The starting design is a 126-residue nanobody (VHH) directed at an antirestriction protein, and it sits against a largely helical face of that target. Each binding outcome here is a prediction drawn from a modeled complex, so neither structures nor outcomes are measured.

Target sequence: MKQTFGQVFNTHPLLETHFYNMADRVSGGDYKGGSWNDSEPSEGVLYAKLNSPQEKIKATNPAAYVETEVSTDAFSIVVNLYFWSDLSFQLTGELKELAIKRFHALRDWAVNEHPDAGDIYQLTD

Starting nanobody: QVQLVESGGGLVQAGDSLRLSCAASGRTSRIYVVAWFRQAPGKEREFVAAIRISRGNTYYADSVRGRFTISKDNAKNTVNLRMNSLKSEDTAIYYCAASVAPPGGQLGPEGMYHYWGQGTQVTVSS

Modelled complex:
């Protein structure tokens, strides 16, 4: 069953705070807030998409020594990928399985179909 | 789903070498990290070595650095642990573990791995 981010956060409010903390961490502090809305660019591919005046935001993958400015949409995707990855390690049961499913569905689509696929690949490798 | 099967364990003498293999099956394209852990009788399971599949970076516990080598064989879909200069302290059940999402921190904690093999016994007699 598909669950929107609104449904996940309503059921699990601490995950919403964790999500925003992840956005700050991925950006190294360059993220300045905004609203996040569900996006489904393809069947079964879901992510929270940032609506922000920032057109470009810094994103980092410290383990790979990657730090680059990306479109706000690519930034959104990277944050979602790290969020689900982190949850896949910390949670159990249905939420863990959801996290693994969401991570791979989003990443597979993004690295093959998104205009910023190269950046997304490097930032989540 | 990913399944991991260890092989290559056995009884050897101190100073000998052994090669362990971890065969992965299922959705192996999703694997980010493969690691070896070991558990000696009466002790907690401990990290031995890890390899990041995409980049090839390797990581070792201090107790095995210089003696053990972790490597991947993409053609066989295996990750191998070559163990040289074995000591009685290396006697343990060796477990293969894999993560299917990028770990955000150090690779030593067991919580960084989604799937585990059944283990293979290595016994080093003096």
């Amino acid at each position: 069953m598909k669950q929107t981010f609104g449904q996940v956060f309503n059921t699990h409010p601490l995950l919403e705070t964790h999500f925003y903390n992840m956005a700050d961490r991925v950006s190294g502090g360059d993220y300045k807030g905004g609203s996040w809305n569900d996006s489904e660019p393809s069947e079964g591919v879901l992510y929270a998409k940032l609506n922000s005046p920032q057109e470009k935001i810094k994103a980092t993958n410290p383990a790979a020594y990657v730090e680059t400015e990306v479109s706000t949409d690519a930034f959104s995707i990277v944050v979602n990928l790290y969020f689900w990855s982190d949850l896949s390690f910390q949670l159990t049961g249905e939420l863990k399985e959801l996290a693994i499913k969401r991570f791979h569905a989003l990443r597979d689509w993004a690295v093959n179909e998104h205009p910023d696929a190269g950046d997304i690949y490097q930032l989540t490798d | 789903q990913v399944q991991l099967v260890e092989s290559g364990g056995g009884l050897v003498q101190a100073g000998d070498s052994l090669r362990l293999s971890c065969a992965a099956s299922g959705r192996t394209s999703r694997i980010y990290v493969v690691a070896w852990f070991r558990q000696a009788p009466g002790k907690e399971r401990e990290f031995v070595a890890a390899i990041r599949i995409s980049r090839g970076n390797t990581y070792y516990a201090d107790s095995v650095r210089g003696r053990f080598t972790i490597s991947k064989d993409n053609a066989k879909n295996t990750v191998n642990l070559r163990m040289n200069s074995l000591k009685s302290e290396d006697t343990a059940i060796y477990y293969c573990a894999a993560s299917v999402a990028p770990p955000g921190g150090q690779l030593g904690p067991e919580g960084m791995y989604h799937y585990w093999g059944q283990g293979t016994q290595v016994t080093v007699s003096s």

Numbering is sequential along each chain, with no antibody scheme applied. In the binder's CDR1, Arg30 rests on target His104, while Tyr32 lies against target Phe103 and Asp125 and hydrogen bonds to Arg107. In CDR2, Ser54 and Arg55 meet target Asp125 through a hydrogen bond and a salt bridge. CDR3 residues 99 to 103 and His114 spread over target Ser85, Ser88, Phe89, Phe103 and His104.

The first mutant carries R30E in CDR1, and predicted binding is essentially unaffected. Binder Glu30 lies against target His104 just as the arginine does. Tolerance of a charge reversal suggests that this contact depends little on a positive charge. The starting design remains the best design so far.

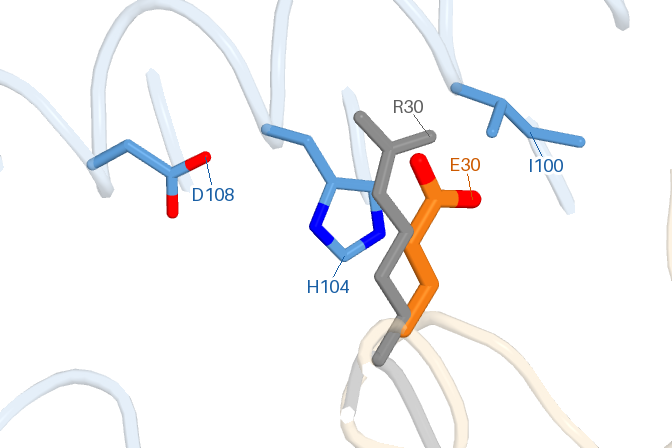
R30E is shown with the old side chain in gray, the new one in orange, and target Ile100, His104 and Asp108 in blue. Dashes in these pictures mark polar contacts in a single prediction; a bond that most other predictions lack is treated as absent in the text.

Predicted binding by the mutant combining R30K with G111F in CDR3 falls far behind the best design so far. Beforehand, binder Arg30 contacts target His104 and Gly111 only grazes target Phe89; afterward, the binder cannot be placed reliably. Lysine is a conservative replacement, so the ring added at 111 is the likelier problem, although the pair cannot be separated. Neither is kept.

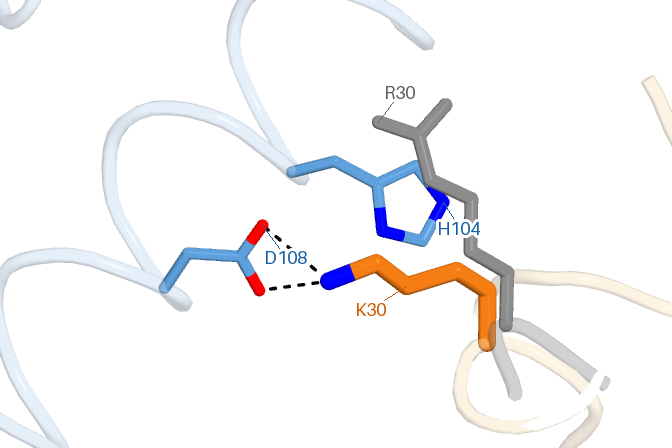
R30K is shown near target His104 and Asp108.

Computationally, the binder carrying Y32P and S54R compares very unfavorably with the best design so far. No dependable complex emerges. Proline removes the ring that covers target Phe103 and bonds to Arg107, and it constrains the CDR1 backbone. Arginine could pair with target Asp125 in principle, but is much longer than the serine that bonds there. Either could be responsible, and both are dropped.

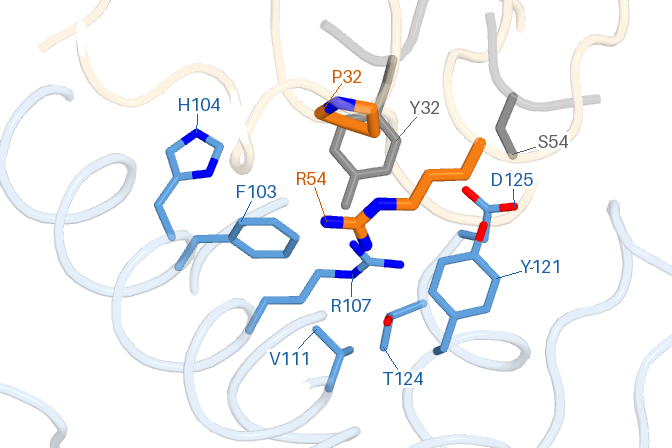
S54R and Y32P are shown among target Phe103, Arg107, Tyr121 and Asp125.

With R30Q and the CDR3 mutation V100Y, the modeled interaction loses much of its strength. Both original residues contact target His104, Val100 through a backbone hydrogen bond, and the mutant has no trustworthy pose. Since position 30 accepts the similarly shaped glutamate, the bulk of Tyr100 is the more plausible cause. The pair is set aside.

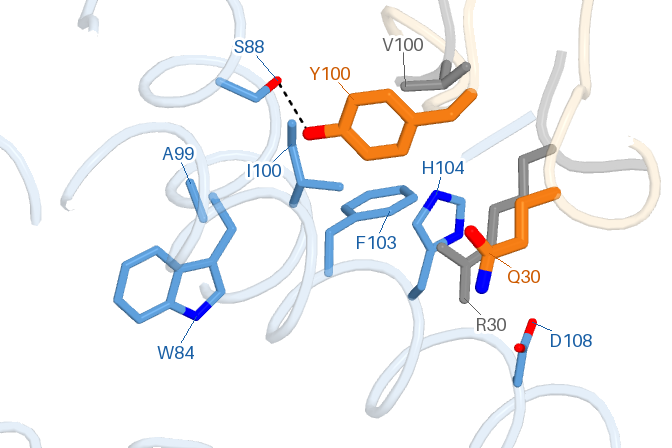
V100Y and R30Q are shown with target Ser88, Ile100, Phe103 and His104.

Next, S54Y is examined alone, and predicted binding is greatly diminished. Binder Ser54 hydrogen bonds to target Asp125, whereas the tyrosine version has no well-defined placement. Tyrosine retains a hydroxyl but holds it much farther from the backbone, which suggests that this site needs a short side chain. Serine stays.

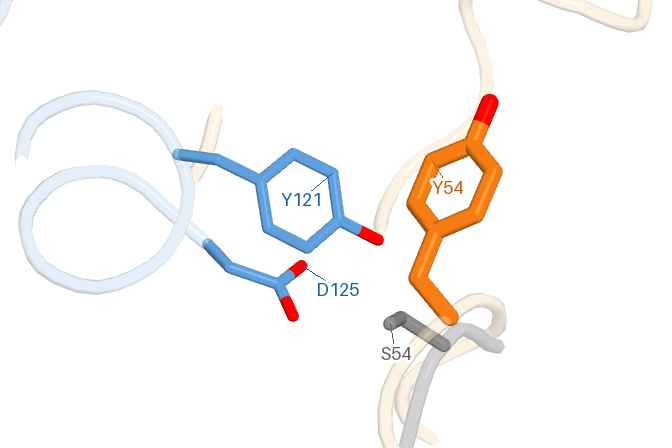
S54Y is shown beside target Tyr121 and Asp125.

Predicted binding by the G104L mutant surpasses that of the best design so far. Glycine at this CDR3 position makes no consistent contact, while leucine reaches target Met22, Arg25 and Tyr82. A methionine, an aromatic ring and the aliphatic stem of an arginine are good neighbors for a hydrophobic side chain, so the gain probably comes from covering unused surface. G104L is carried forward in the new best design so far.

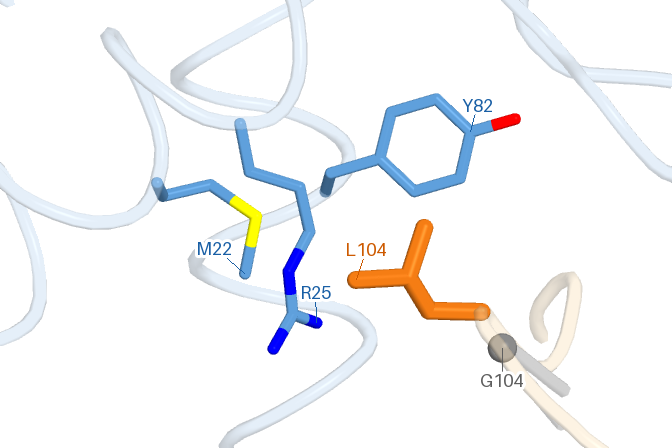
G104L is shown with target Met22, Arg25 and Tyr82.

In the calculations, the binder carrying L104P and G111S compares unfavorably with the best design so far. Binder Pro104 contacts target Phe89 and gives up the leucine's contacts with Met22, Arg25 and Tyr82. Ser111, like the glycine, only brushes Phe89. The lost packing is the natural explanation, though the serine is not tested alone. This mutant is not retained.

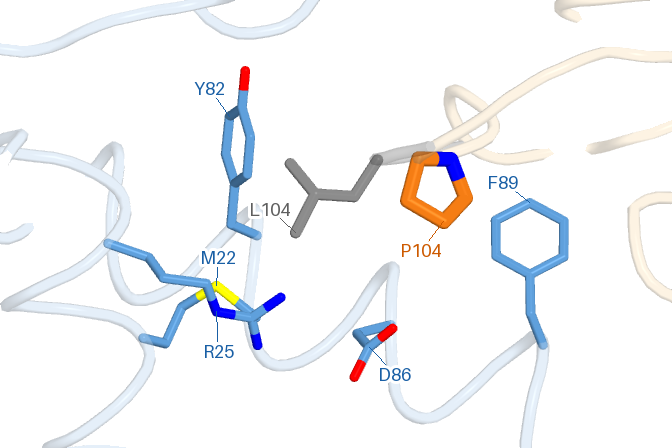
L104P is shown with target Met22, Arg25, Tyr82 and Phe89.

The interaction computed for S54D with G111A is far weaker than that of the best design so far. In that design, binder Ser54 hydrogen bonds to target Tyr121 and Asp125, and Gly111 lightly touches Phe89. The mutant yields no reliable arrangement. Aspartate would set a negative charge beside Asp125 and remove a hydrogen bond donor, a likelier cause than alanine's added methyl. Both are discarded.

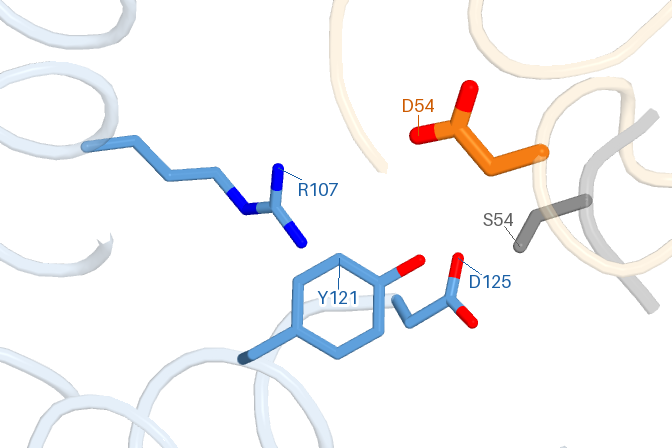
S54D is shown near target Arg107, Tyr121 and Asp125.

The next mutant pairs R52N in CDR2 with Y113W in CDR3, and predicted binding drops sharply. Binder Arg52 makes only glancing contact with target Ala63, as Tyr113 does with Phe89, yet the mutant's position becomes uncertain. Such slight contacts do not explain the result; one or both residues may support the loops themselves. Neither mutation is adopted.

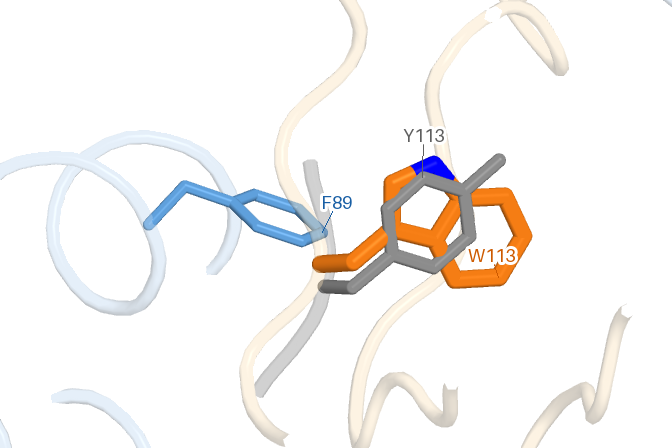
Y113W is shown near target Phe89.

Expected binding for A101F with P102L, both in CDR3, trails the best design so far by a wide margin. Binder Ala101 fits against target Ser85 and Phe89, while Pro102 lies on Phe103 and bonds to Ser85 through its backbone. No credible pose remains after the change. Larger side chains may crowd this close fit, and losing proline may loosen the loop. The original residues stay.

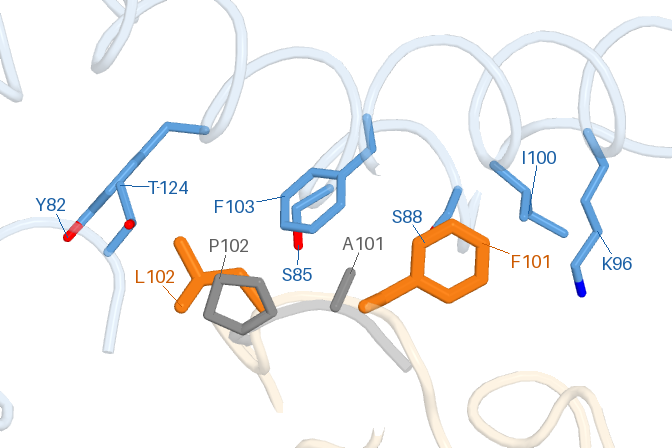
A101F and P102L are shown among target Tyr82, Ser85, Ser88 and Phe103.

Computationally, the binder carrying R30Y and G111S compares favorably with the best design so far. Binder Tyr30 keeps the contact with target His104 and adds a hydrogen bond to Asp108, while Ser111 still only skims Phe89. Two further hydrogen bonds appear, from binder Tyr32 to the backbone of target Thr124 and from the backbone of binder His114 to target Lys96. A ring suited to histidine and a hydroxyl suited to aspartate make tyrosine an appealing explanation, but its share is not isolated. Both mutations join G104L in the best design so far.

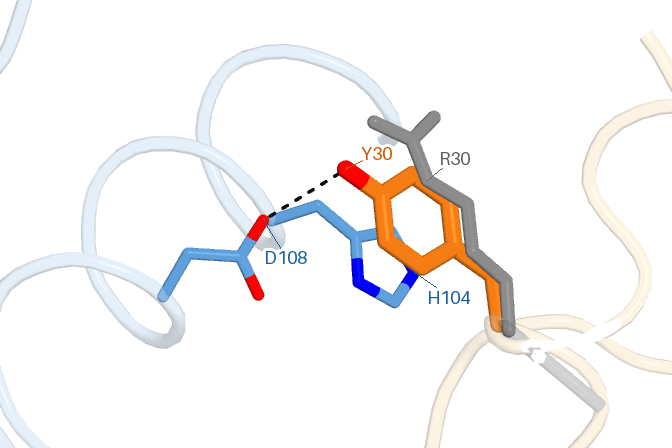
R30Y is shown with target His104 and Asp108.

With R55S and the CDR3 mutation Y115H, the predicted interaction loses considerable strength. Binder Arg55 rests on target Ala64 and forms a salt bridge with Asp125, and Tyr115 hydrogen bonds to target Glu97. Neither replacement holds a consistent contact, and the recently gained bonds to Thr124 and Lys96 disappear. Both shorter side chains probably fall short of their acidic partners. They are not kept.

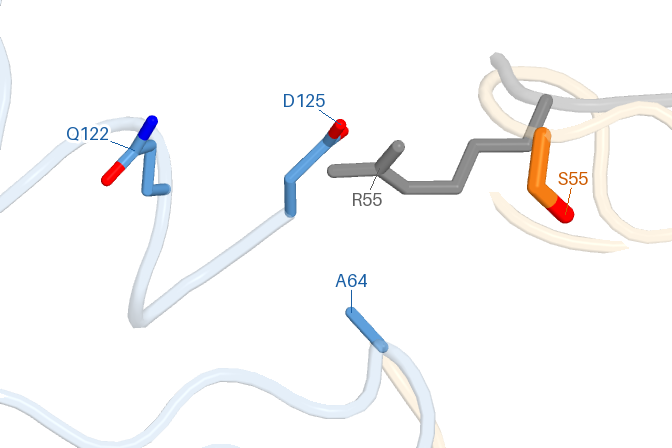
R55S is shown near target Ala64, Gln122 and Asp125.

Here R55W is examined alone, and predicted binding is severely reduced. The model no longer settles on a pose. Tryptophan offers ample surface for target Ala64 but cannot reproduce the salt bridge to Asp125. Together with the serine result, this suggests that binder position 55 needs both reach and positive charge. Arginine stays.

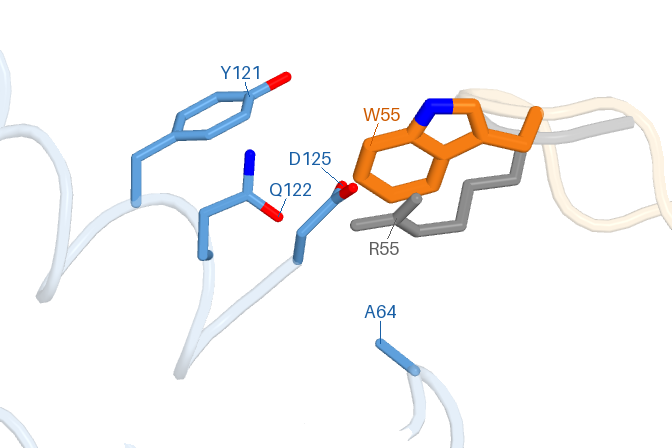
R55W, laid onto the earlier design's pose, is shown with target Ala64, Tyr121, Gln122 and Asp125.

Modeled binding by the mutant with S99G and Y115N in CDR3 lags far behind the best design so far. Binder residue 99 leaves target Phe89, and residue 115 loses its bond to Glu97. Other binder contacts go too: Val100 with target Ile100, Leu104 with Arg25, and His114's backbone bond to Lys96. The spread of losses suggests that CDR3 shifts, whether through glycine's flexibility or the missing tyrosine. Both mutations are dropped.

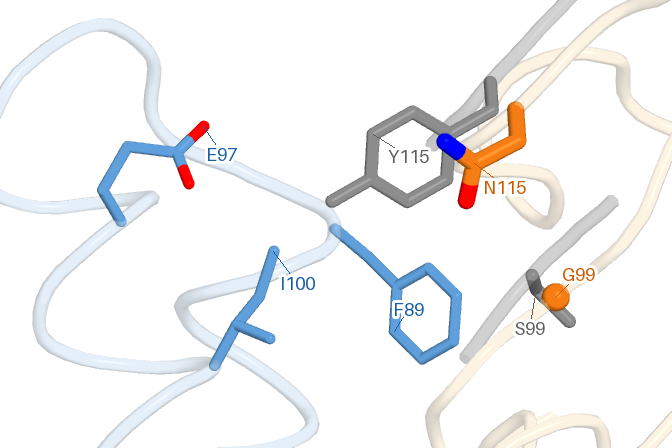
Y115N and S99G are shown with target Phe89, Glu97 and Ile100.

The binder carrying Y32F and V34T, both in CDR1, is computed to bind more favorably than the best design so far. Binder Phe32 gives up the hydrogen bonds to target Arg107 and the Thr124 backbone, but stays on Phe103 and Asp125 and now packs against Arg107. Neither valine nor threonine at 34 has a steady target contact. The hydroxyl at 32 thus appears dispensable. The gain could come from a better-seated ring or an indirect effect of Thr34, and both mutations enter the best design so far.

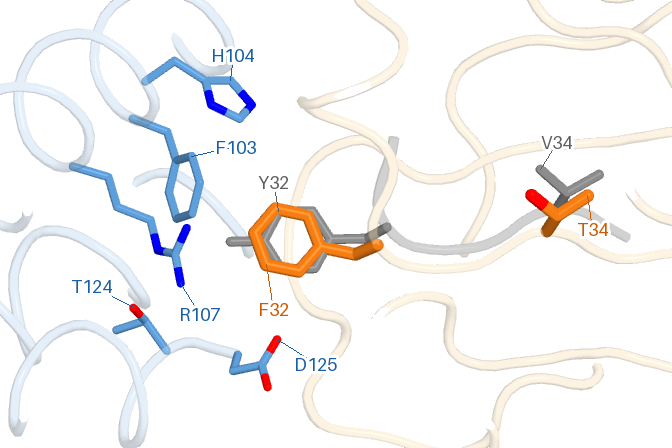
Y32F and V34T are shown with target Phe103, Arg107, Thr124 and Asp125 nearby.

The interaction predicted for F32S with S111L is much weaker than that of the best design so far. Binder Ser32 loses the ring's contacts with target Phe103, Arg107 and Asp125, and Leu111 still only grazes Phe89. In CDR3, Pro102, Leu104 and Met112 part from target Tyr82, Arg25 and Phe89, respectively. Removing the ring plausibly unseats the binder, though bulk at 111 may contribute. Neither is retained.

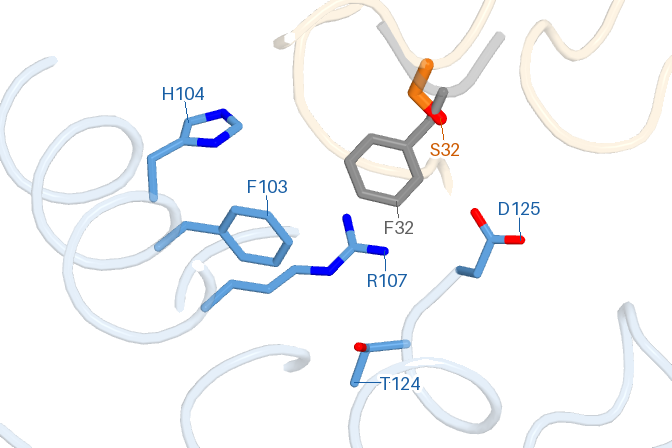
F32S is shown with target Phe103, Arg107 and Asp125.

Next come Y30H and L104V, which leave predicted binding about the same. Binder His30 stays on target His104 without the bond to Asp108, and Val104 reaches only Tyr82. Binder Ser99 and Pro102 also lose contact with target Phe89 and Tyr82, and His114's backbone bond to Lys96 goes. The contacts do not explain the even outcome, but it cautions against treating any of them as essential. The best design so far is unchanged.

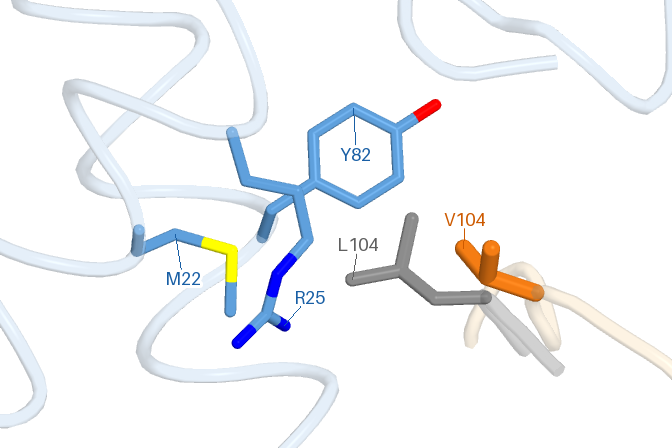
L104V is shown near target Met22, Arg25 and Tyr82.

Predicted binding by the P103S mutant resembles that of the best design so far. Serine at this CDR3 position lies against target Phe89 as proline does, although binder Leu104 slips off target Met22. The proline ring seems unnecessary here, but serine brings no clear advantage and is not adopted.

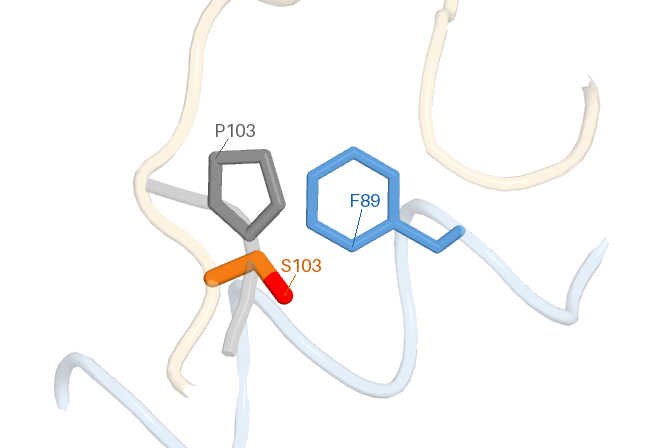
P103S is shown beside target Phe89.

The best design overall carries R30Y, Y32F, V34T, G104L and G111S. It is predicted to bind far better than the starting nanobody, with a confidently modeled interface.

Final sequence: QVQLVESGGGLVQAGDSLRLSCAASGRTSYIFVTAWFRQAPGKEREFVAAIRISRGNTYYADSVRGRFTISKDNAKNTVNLRMNSLKSEDTAIYYCAASVAPPLGQLGPESMYHYWGQGTQVTVSS

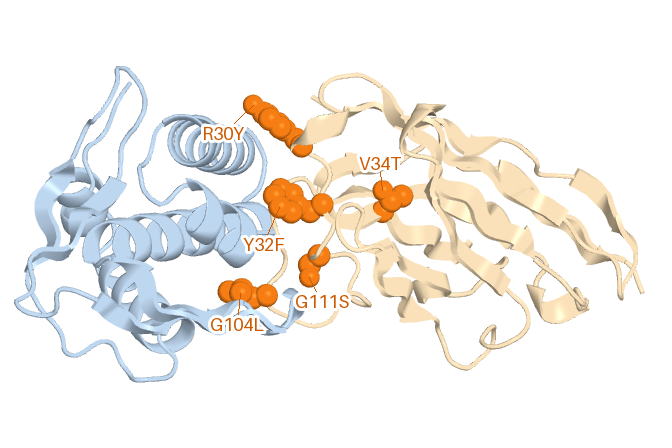
The whole final complex is shown with the target in pale blue, the binder in pale orange, and side chains that differ from the start as orange spheres.

For this target, the predictions favor an aromatic ring at binder position 32, against target Phe103 and Arg107, and a short hydroxyl side chain at 54 with arginine at 55, both engaging target Asp125. They favor a hydrophobic residue at binder 104, where leucine covers target Met22, Arg25 and Tyr82 and gives the only gain traced to a single mutation. Binder Ser99, Val100, Ala101 and Pro102 form a compact run across target Ser85, Phe89, Ile100, Phe103 and His104, with binder His114 alongside on Ser88 and Lys96, and these are best preserved. Binder positions 30 and 103 allow more latitude, with tyrosine at 30 able to reach target Asp108.

The predictions disfavor bulk at binder 54 and tryptophan in place of Arg55. On the less certain evidence of paired mutations, they also argue against an acid at 54, losing the ring at 32, proline at 104, large side chains at 100 to 102 or 111, and replacing Arg52, Tyr113 or Tyr115.